# Minibinder mutations at the interface with UPF0102 protein CMM74_00840

The target is UPF0102 protein CMM74_00840 from Alphaproteobacteria.

Target sequence: MALSVGKKEYRARYQAWQFGLIAEGLAALMLRLKGYRILARRFRTPSGEIDLAAGRDRTVAFLEVKARSNFTAAAAVTATQHRRIERAAELFLAQYPKFHGFDYHFDLVAVMPWRLPRHLPDAWRQDM

Starting binder sequence: MTEKEKIYFQFQKDLAEIGFNPDLDKEIAGMTREERVAKIAKDALKPAKKFLKKLKKAIEKEKQ

Computed backbone of the complex, before any changes:
């Protein structure tokens, strides 16, 4: 009984991890269909990270890609998550001065199994 | 996972591989929106055909 439960939990974690990897590829593909160019993937800093940075015209979108079982869970963000992507974005812009003067926004891409990805521009919510 | 869920998951995986192509942005540089959509659709043809074939077979099994 206990070993069966542990095995089920392990498979669920592995599948979730696998789906997270797939979700980034799907998001990157969808953004290109919308006219974006992928500027960076998995931009990590000591104080935060950005899953995808994408450019279109004179705008940089800093995106979190959330792979969850349903939209409500995928669309849920916290103030902590927002602060982390903001801090990483500051470092990204400092590191790539060619984007100085561009507009930027913080987006979410919600990816659920068996469904098309949803891009939520400017989707960060304060009241998580 | 159900048979249909496995088939759809594999399709999502195949599409993600296209999204992970590091040269894709170079390949589509300078293309119009329509040309870009056509190029990506062309890259997705093999995964889409595989997906549809497997899905059709799974649906037929459910009717039996």
């Amino acid at each position: 009984m206990a070993l069966s439960v542990g095995k089920k939990e392990y498979r669920a974690r592995y599948q979730a991890w696998q789906f997270g990897l797939i979700a980034e590829g799907l998001a990157a593909l969808m953004l290109r269909l919308k006219g974006y160019r992928i500027l960076a993937r998995r931009f990590r800093t000591p104080s935060g990270e950005i899953d995808l940075a994408a450019g279109r015209d004179r705008t940089v979108a800093f995106l979190e890609v959330k792979a969850r079982s349903n939209f409500t869970a995928a669309a849920a963000v916290t103030a902590t998550q927002h602060r982390r992507i903001e801090r990483a974005a500051e470092l990204f812009l400092a590191q790539y001065p060619k984007f100085h003067g561009f507009d930027y926004h913080f987006d979410l891409v919600a990816v659920m199994p068996w469904r098309l990805p949803r891009h939520l521009p400017d989707a960060w919510r304060q009241d998580m | 996972m159900t048979e249909k869920e496995k088939i759809y998951f594999q399709f999502q995986k195949d599409l993600a591989e296209i999204g992970f192509n590091p040269d894709l942005d170079k390949e589509i540089a300078g293309m119009t929106r329509e040309e870009r959509v056509a190029k990506i659709a062309k890259d997705a043809l093999k995964p889409a055909k595989k997906f549809l074939k497997k899905l059709k077979k799974a649906i037929e099994k459910e009717k039996q």

All structures and effects described here are computational predictions, and none has been checked by experiment.

## The binder's first and second helices

In the first trial, leucine in place of the binder's Gly19 is expected to reduce affinity sharply relative to the template, meaning the best design so far, here the starting one. The backbone of Gly19, in the first helix, hydrogen-bonds to the target's Arg32. With leucine, no reliable complex is predicted, perhaps because the helices lie too close for so large a side chain. The mutation is dropped.

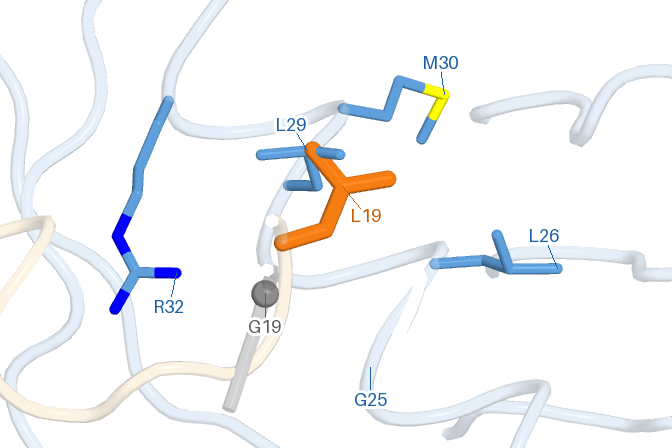
Leucine in place of Gly19, laid onto the earlier pose near the target's Gly25, Leu29 and Arg32, with the old residue gray, the new one orange and target residues blue. Throughout, dashed lines are the polar contacts of just the one model drawn; some don't hold up in repeat predictions, and the text doesn't count them.

Alanine in place of the binder's Glu5 is expected to leave affinity about unchanged. Both residues rest against the target's Trp114, which suggests that this contact needs no negative charge. The template keeps Glu5.

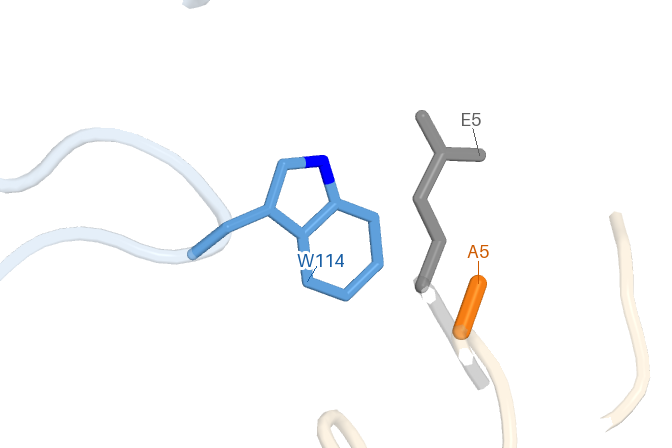
Alanine in place of Glu5, beside the target's Trp114.

With isoleucine in place of Leu24, in the second helix, the binder is expected to hold about as well as before. Either hydrophobic isomer lies against the target's Arg32. Nearby, the binder's Arg33 gains a salt bridge to the target's Asp57 and its Ile28 loses contact with Arg32, with no net benefit. Leu24 stays.

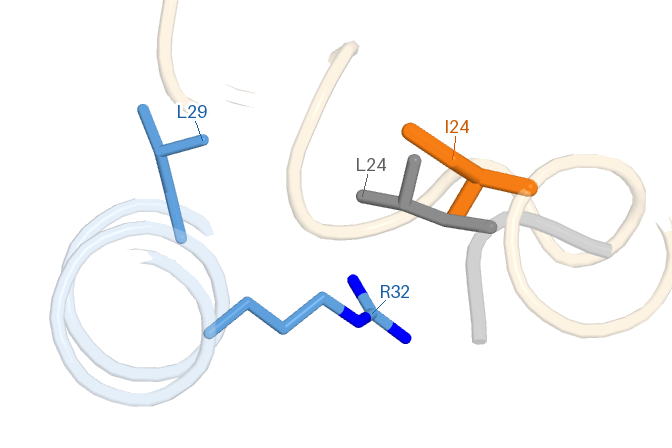
Isoleucine in place of Leu24, with the target's Leu29 and Arg32.

## The third helix and the central face of the first

Alanine in place of Lys13, together with leucine in place of Arg36, is expected to give a much weaker binder. Position 13 still touches the target's Ile22. In the third helix, Arg36 hydrogen-bonds to the backbone of the target's Arg32, Gly35 and Tyr36, whereas leucine only leans on Arg32. Losing these bonds is a plausible cause, but the trial does not separate the mutations. Neither is kept.

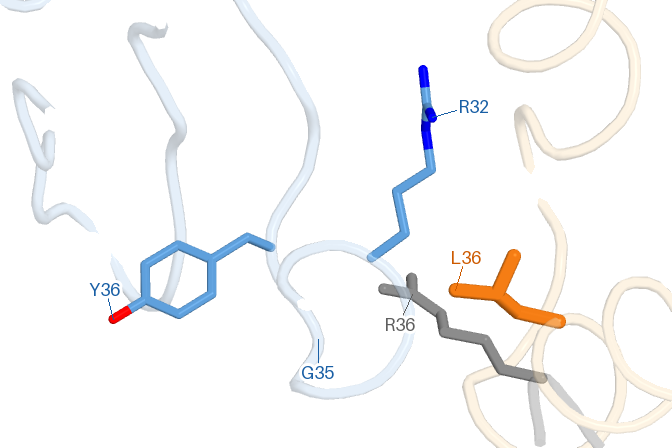
Leucine in place of Arg36, with the target's Arg32, Gly35 and Tyr36.

Tryptophan in place of the binder's Arg36 is expected to make little difference to affinity. It retains the hydrogen bond to the target's Arg32 backbone and lies against Gly35 and Arg37. Positive charge therefore seems dispensable here, at least when a large side chain able to donate a hydrogen bond takes over. The template is unchanged.

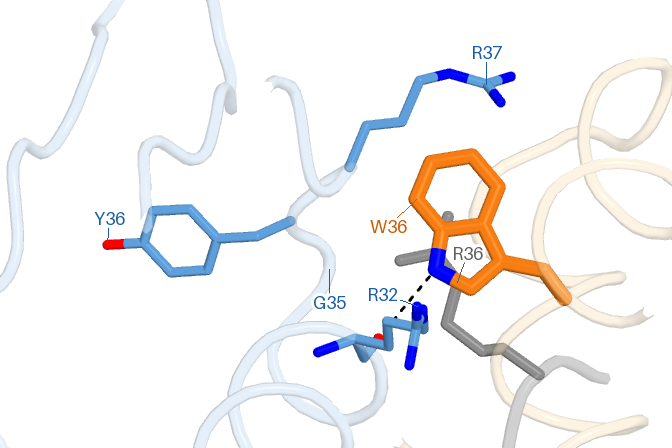
Tryptophan in place of Arg36, with the target's Arg32, Gly35, Tyr36 and Arg37.

The next trial puts phenylalanine in place of Ala16 and tyrosine in place of Val37, a pair expected to hurt binding badly. The binder's Ala16 fits against the target's Ile22 and Gly25, while Val37 just grazes the target's Leu33. The variant has no dependable predicted placement. Either ring could crowd the interface, and both are discarded.

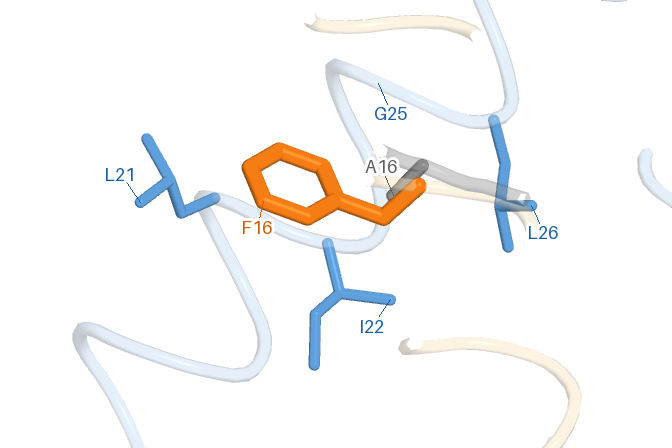
Phenylalanine in place of Ala16, with the target's Leu21, Ile22, Gly25 and Leu26.

Lysine in place of the binder's Arg33 is expected neither to help nor to hurt. The arginine hydrogen-bonds to the backbone of the target's Lys34 but also sits near the similarly charged Arg56. Lysine gives up both interactions and only brushes the target's Leu33, so a lost bond and a relieved repulsion may cancel. Arg33 remains.

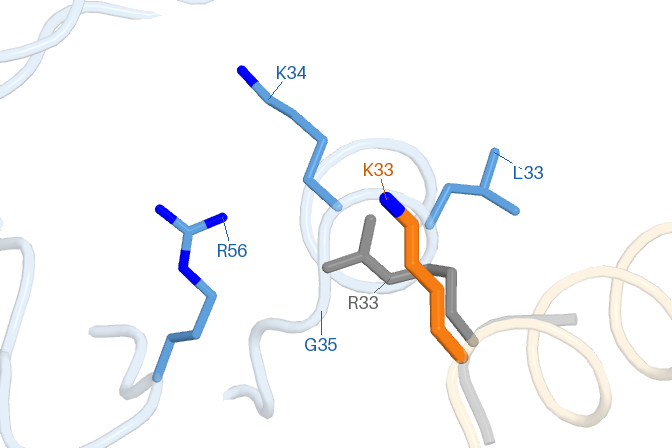
Lysine in place of Arg33, with the target's Leu33, Lys34, Gly35 and Arg56.

A large drop in affinity is expected from glutamate in place of Gln12 combined with lysine in place of Gly19. In the template, the binder's Gln12 contacts the target's Leu26 and hydrogen-bonds to the Arg115 backbone. The variant yields no credible complex. Lysine may overfill position 19, as leucine appears to, although a charge beside Leu26 could also contribute. The pair is set aside.

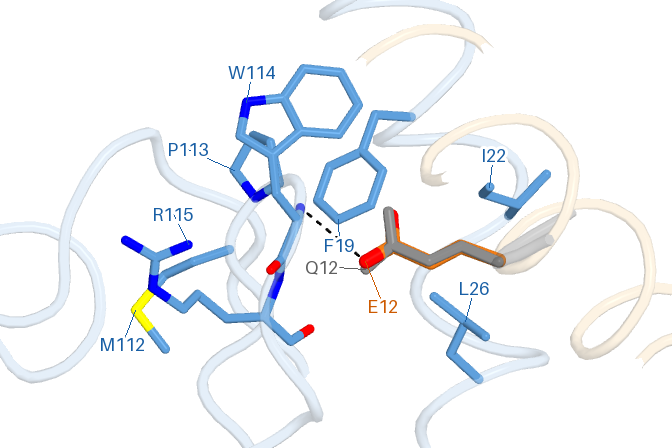
Glutamate in place of Gln12, with the target's Ile22, Leu26, Trp114 and Arg115.

Aspartate in place of Gln12, with threonine in place of Phe20, is expected to reduce affinity. Aspartate still reaches the target's Leu26 but loses the bond to Arg115. The binder's Phe20 covers the target's Leu21, Glu24, Gly25 and Arg41, of which threonine meets only Arg41. The smaller nonpolar surface may matter, though the cost cannot be assigned to either mutation. The template stands.

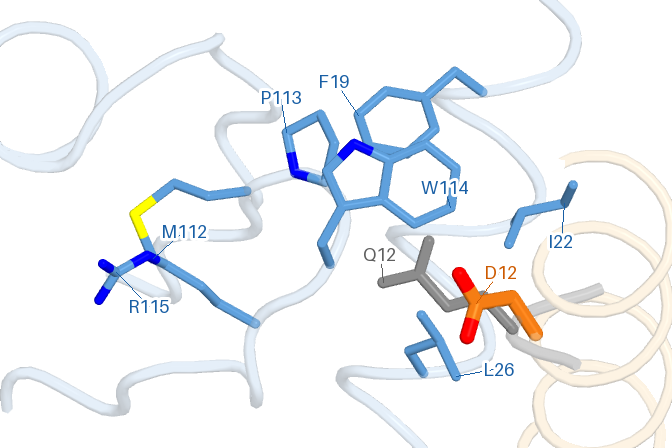
Aspartate in place of Gln12, with the target's Ile22, Leu26, Trp114 and Arg115.

## Contacts with the target's Trp114 and its Ile22 to Leu33 helix

A binder with aspartate in place of Glu5 and glycine in place of Leu24 is expected to be weaker. Aspartate keeps the contact with the target's Trp114, but glycine hardly reaches Arg32. Since position 5 tolerates alanine, and glycine both removes packing and tends to destabilize helices, position 24 is the likelier, though unproven, cause. Neither mutation is retained.

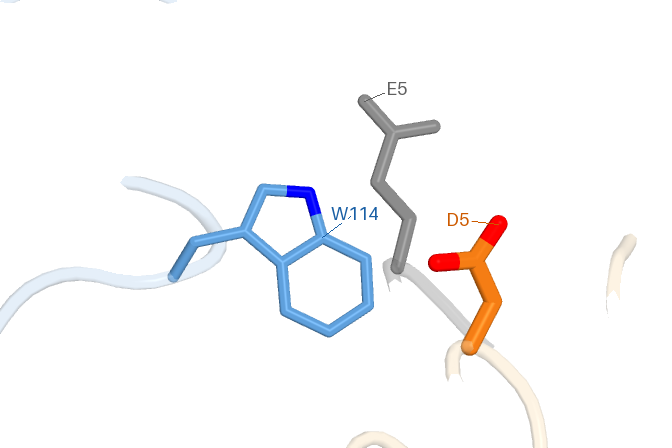
Aspartate in place of Glu5, beside the target's Trp114.

Methionine in place of Phe9, alongside tryptophan in place of Ala16, is expected to weaken binding greatly. The binder's Phe9 ordinarily contacts the target's Phe19, Ile22 and Trp114, but this variant finds no convincing bound arrangement. Both trials with a ring at position 16 share that result, which suggests little room opposite the target's Gly25, although each includes another mutation. The template does not change.

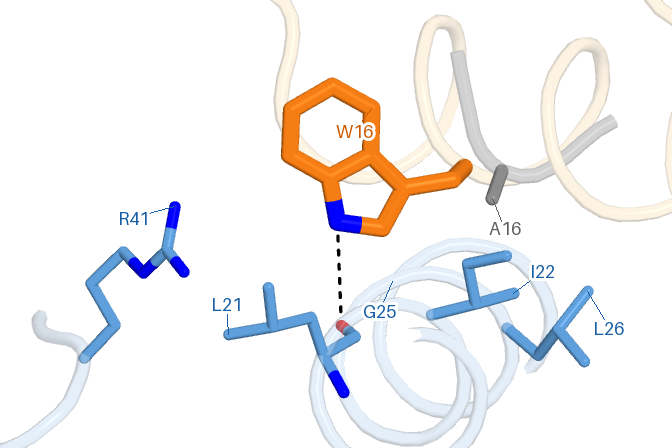
Tryptophan in place of Ala16, with the target's Leu21, Ile22, Gly25 and Leu26.

Lysine in place of the binder's Ile40 is expected to cause a severe loss of affinity. From the third helix, isoleucine nestles against the target's Leu29, Arg32 and Leu33. With lysine, the complex cannot be modelled with confidence, probably because a positive charge suits neither the leucines nor the neighboring arginine. Ile40 is preserved.

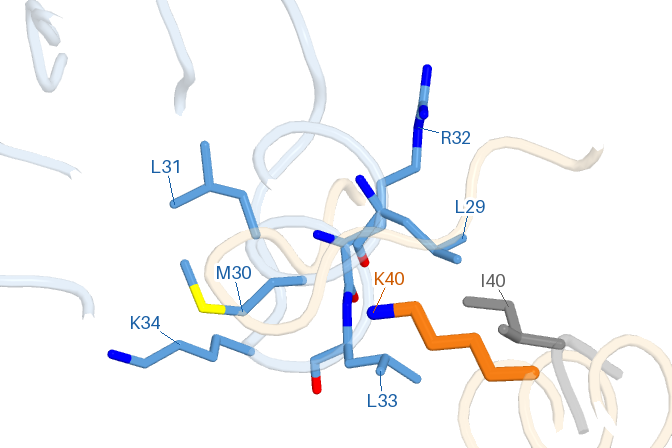
Lysine in place of Ile40, laid onto the earlier pose near the target's Leu29, Arg32 and Leu33.

Alanine in place of Gly19, paired with glutamate in place of Ile28, is expected to enhance affinity. Alanine keeps the backbone hydrogen bond to the target's Arg32 and adds contacts with Gly25, Ala28 and Leu29, so a methyl group apparently fits where longer side chains do not. In a binder loop, Glu28 turns a packing contact with Arg32 into a salt bridge. Either change could supply the gain, and both enter the new template.

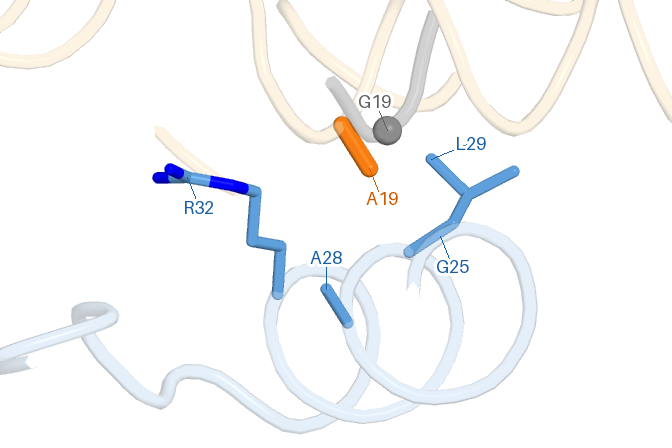
Alanine in place of Gly19, with the target's Gly25, Ala28, Leu29 and Arg32.

With phenylalanine in place of Val37, the binder is expected to be far weaker than this template. Both residues touch the target's Leu33, so the contacts do not explain the loss. The ring may be too bulky for this part of the third helix, which would also fit the earlier trial containing tyrosine here. Val37 stays.

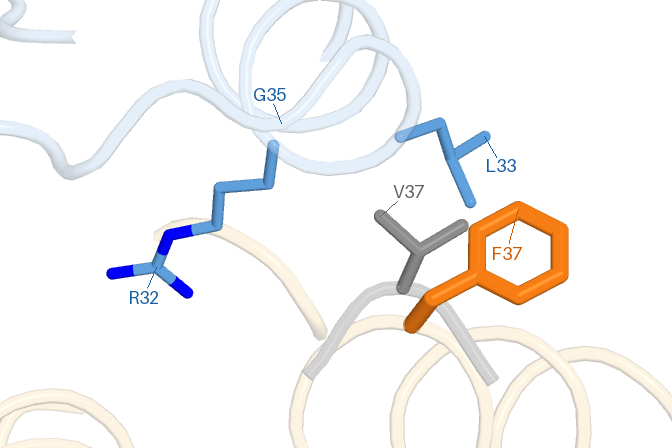
Phenylalanine in place of Val37, with the target's Arg32, Leu33 and Gly35.

## The surface around the target's Gly25

Glycine in place of Ala19, together with leucine in place of Phe20, is expected to have little net effect on affinity. Glycine keeps the backbone bond to the target's Arg32 but surrenders alanine's packing, and the binder's Glu28 loses its salt bridge. Leucine contacts the target's Leu21, Glu24 and Gly25, whereas the ring reaches Glu24, Gly25, Ala28, Arg41 and Leu52. The pair is not adopted.

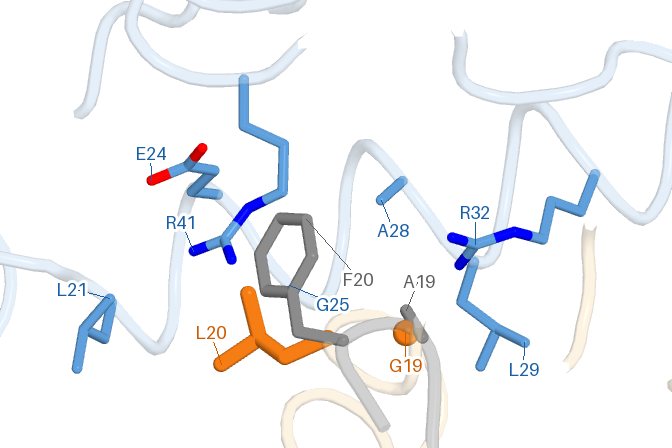
Leucine in place of Phe20 and glycine in place of Ala19, with the target's Leu21, Glu24, Gly25, Ala28, Leu29, Arg32 and Arg41.

On its own, leucine in place of Phe20 is expected to make a stronger binder, and it joins the template. Leucine lies against the target's Glu24, Gly25 and Arg41, and the binder's Tyr8 gains a hydrogen bond to the Arg115 backbone. Leucine touches less of the target than the ring does, so it may instead let the helix settle more comfortably. This variant differs from the preceding one only at position 19, which indicates that alanine is favored over glycine there.

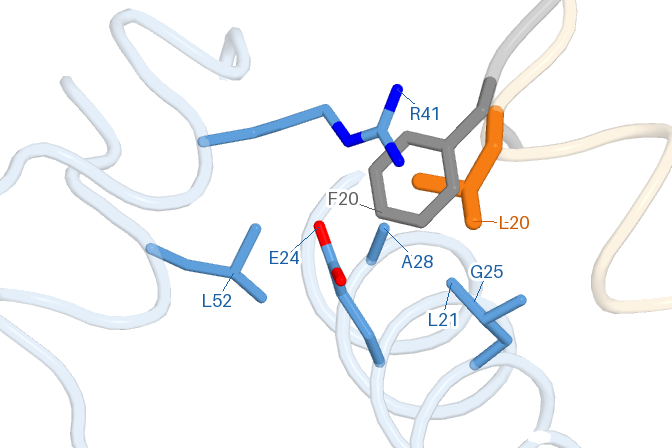
Leucine in place of Phe20, with the target's Leu21, Glu24, Gly25, Ala28, Arg41 and Leu52.

## The edges near the target's Trp114 and Arg32

No appreciable change in affinity is expected from leucine in place of the binder's Lys4. Lysine has no lasting target contact, and leucine merely skims the target's Trp114, while the binder's Tyr8 loses its bond to Arg115. The position seems too peripheral for a hydrophobic side chain to add much. The template retains Lys4.

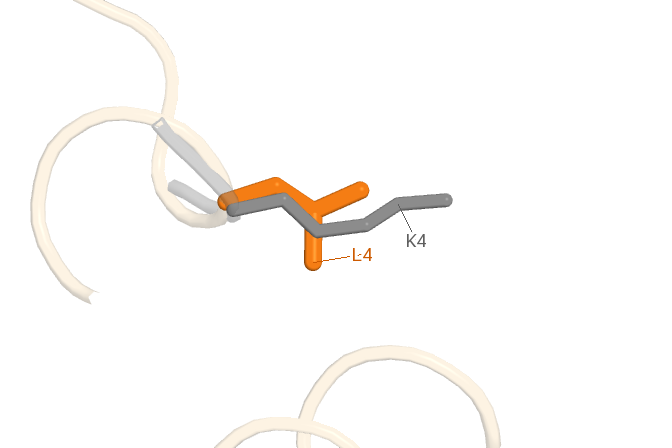
Leucine in place of Lys4, with the old binder laid onto the new pose and no target residue close enough to draw.

Leucine in place of Gln12, with tyrosine in place of Asp25, is expected to bind about as well as the template. Leucine keeps the contact with the target's Leu26 and adds Ile22, which the binder's Phe9 no longer touches. Tyrosine forfeits Asp25's salt bridge to the target's Arg32 and only grazes Ile38. A gain may offset a loss, or both effects may be small. Neither mutation is carried forward.

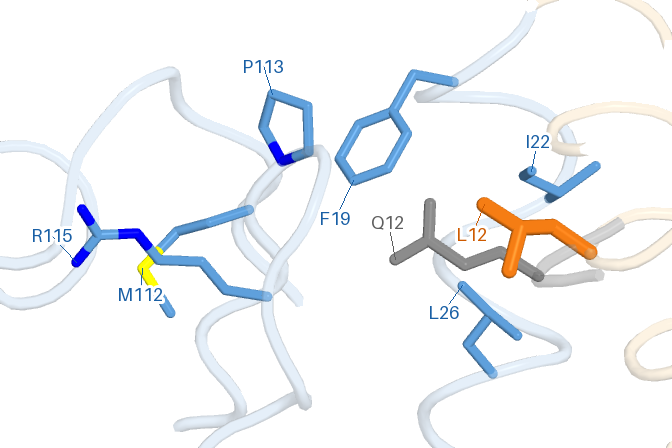
Leucine in place of Gln12, with the target's Phe19, Ile22, Leu26 and Arg115.

## The complex as a whole

The best design has alanine in place of Gly19, leucine in place of Phe20 and glutamate in place of Ile28. It is expected to be a much stronger binder than the starting design, and its interface is predicted with confidence. Glu28's salt bridge does not appear among its contacts, so the value of that mutation remains uncertain.

Final binder sequence: MTEKEKIYFQFQKDLAEIALNPDLDKEEAGMTREERVAKIAKDALKPAKKFLKKLKKAIEKEKQ

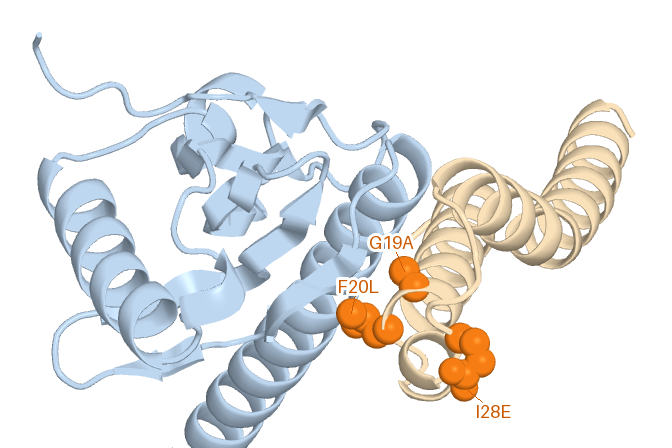
The whole final complex, with the target pale blue, the binder pale orange and the side chains that differ from the start as orange spheres.

The predictions favor a binder that fits closely along the target's helix from Ile22 to Leu33. Binder positions 16 and 19 do best with small side chains, with alanine preferred to glycine at 19, where the backbone bonds to the target's Arg32. Leucine is favored over phenylalanine at position 20. Isoleucine at 40 and valine at 37 provide compact hydrophobic contact with the target's Leu33, and leucine or isoleucine at 24 lies against Arg32.

Around this core, the binder's Tyr8 meets the target's Trp114 and Arg115, Asp25 pairs with Arg32, and Arg36 bonds to the Gly35 backbone. Binder positions 4, 5 and 33 tolerate the single mutations tried, and 36 accepts tryptophan. The predictions argue most clearly against leucine at 19, phenylalanine at 37 and lysine at 40. From paired mutations only, they also caution against rings at 16, acidic residues at 12, lysine at 19, threonine at 20, glycine at 24 and leucine at 36.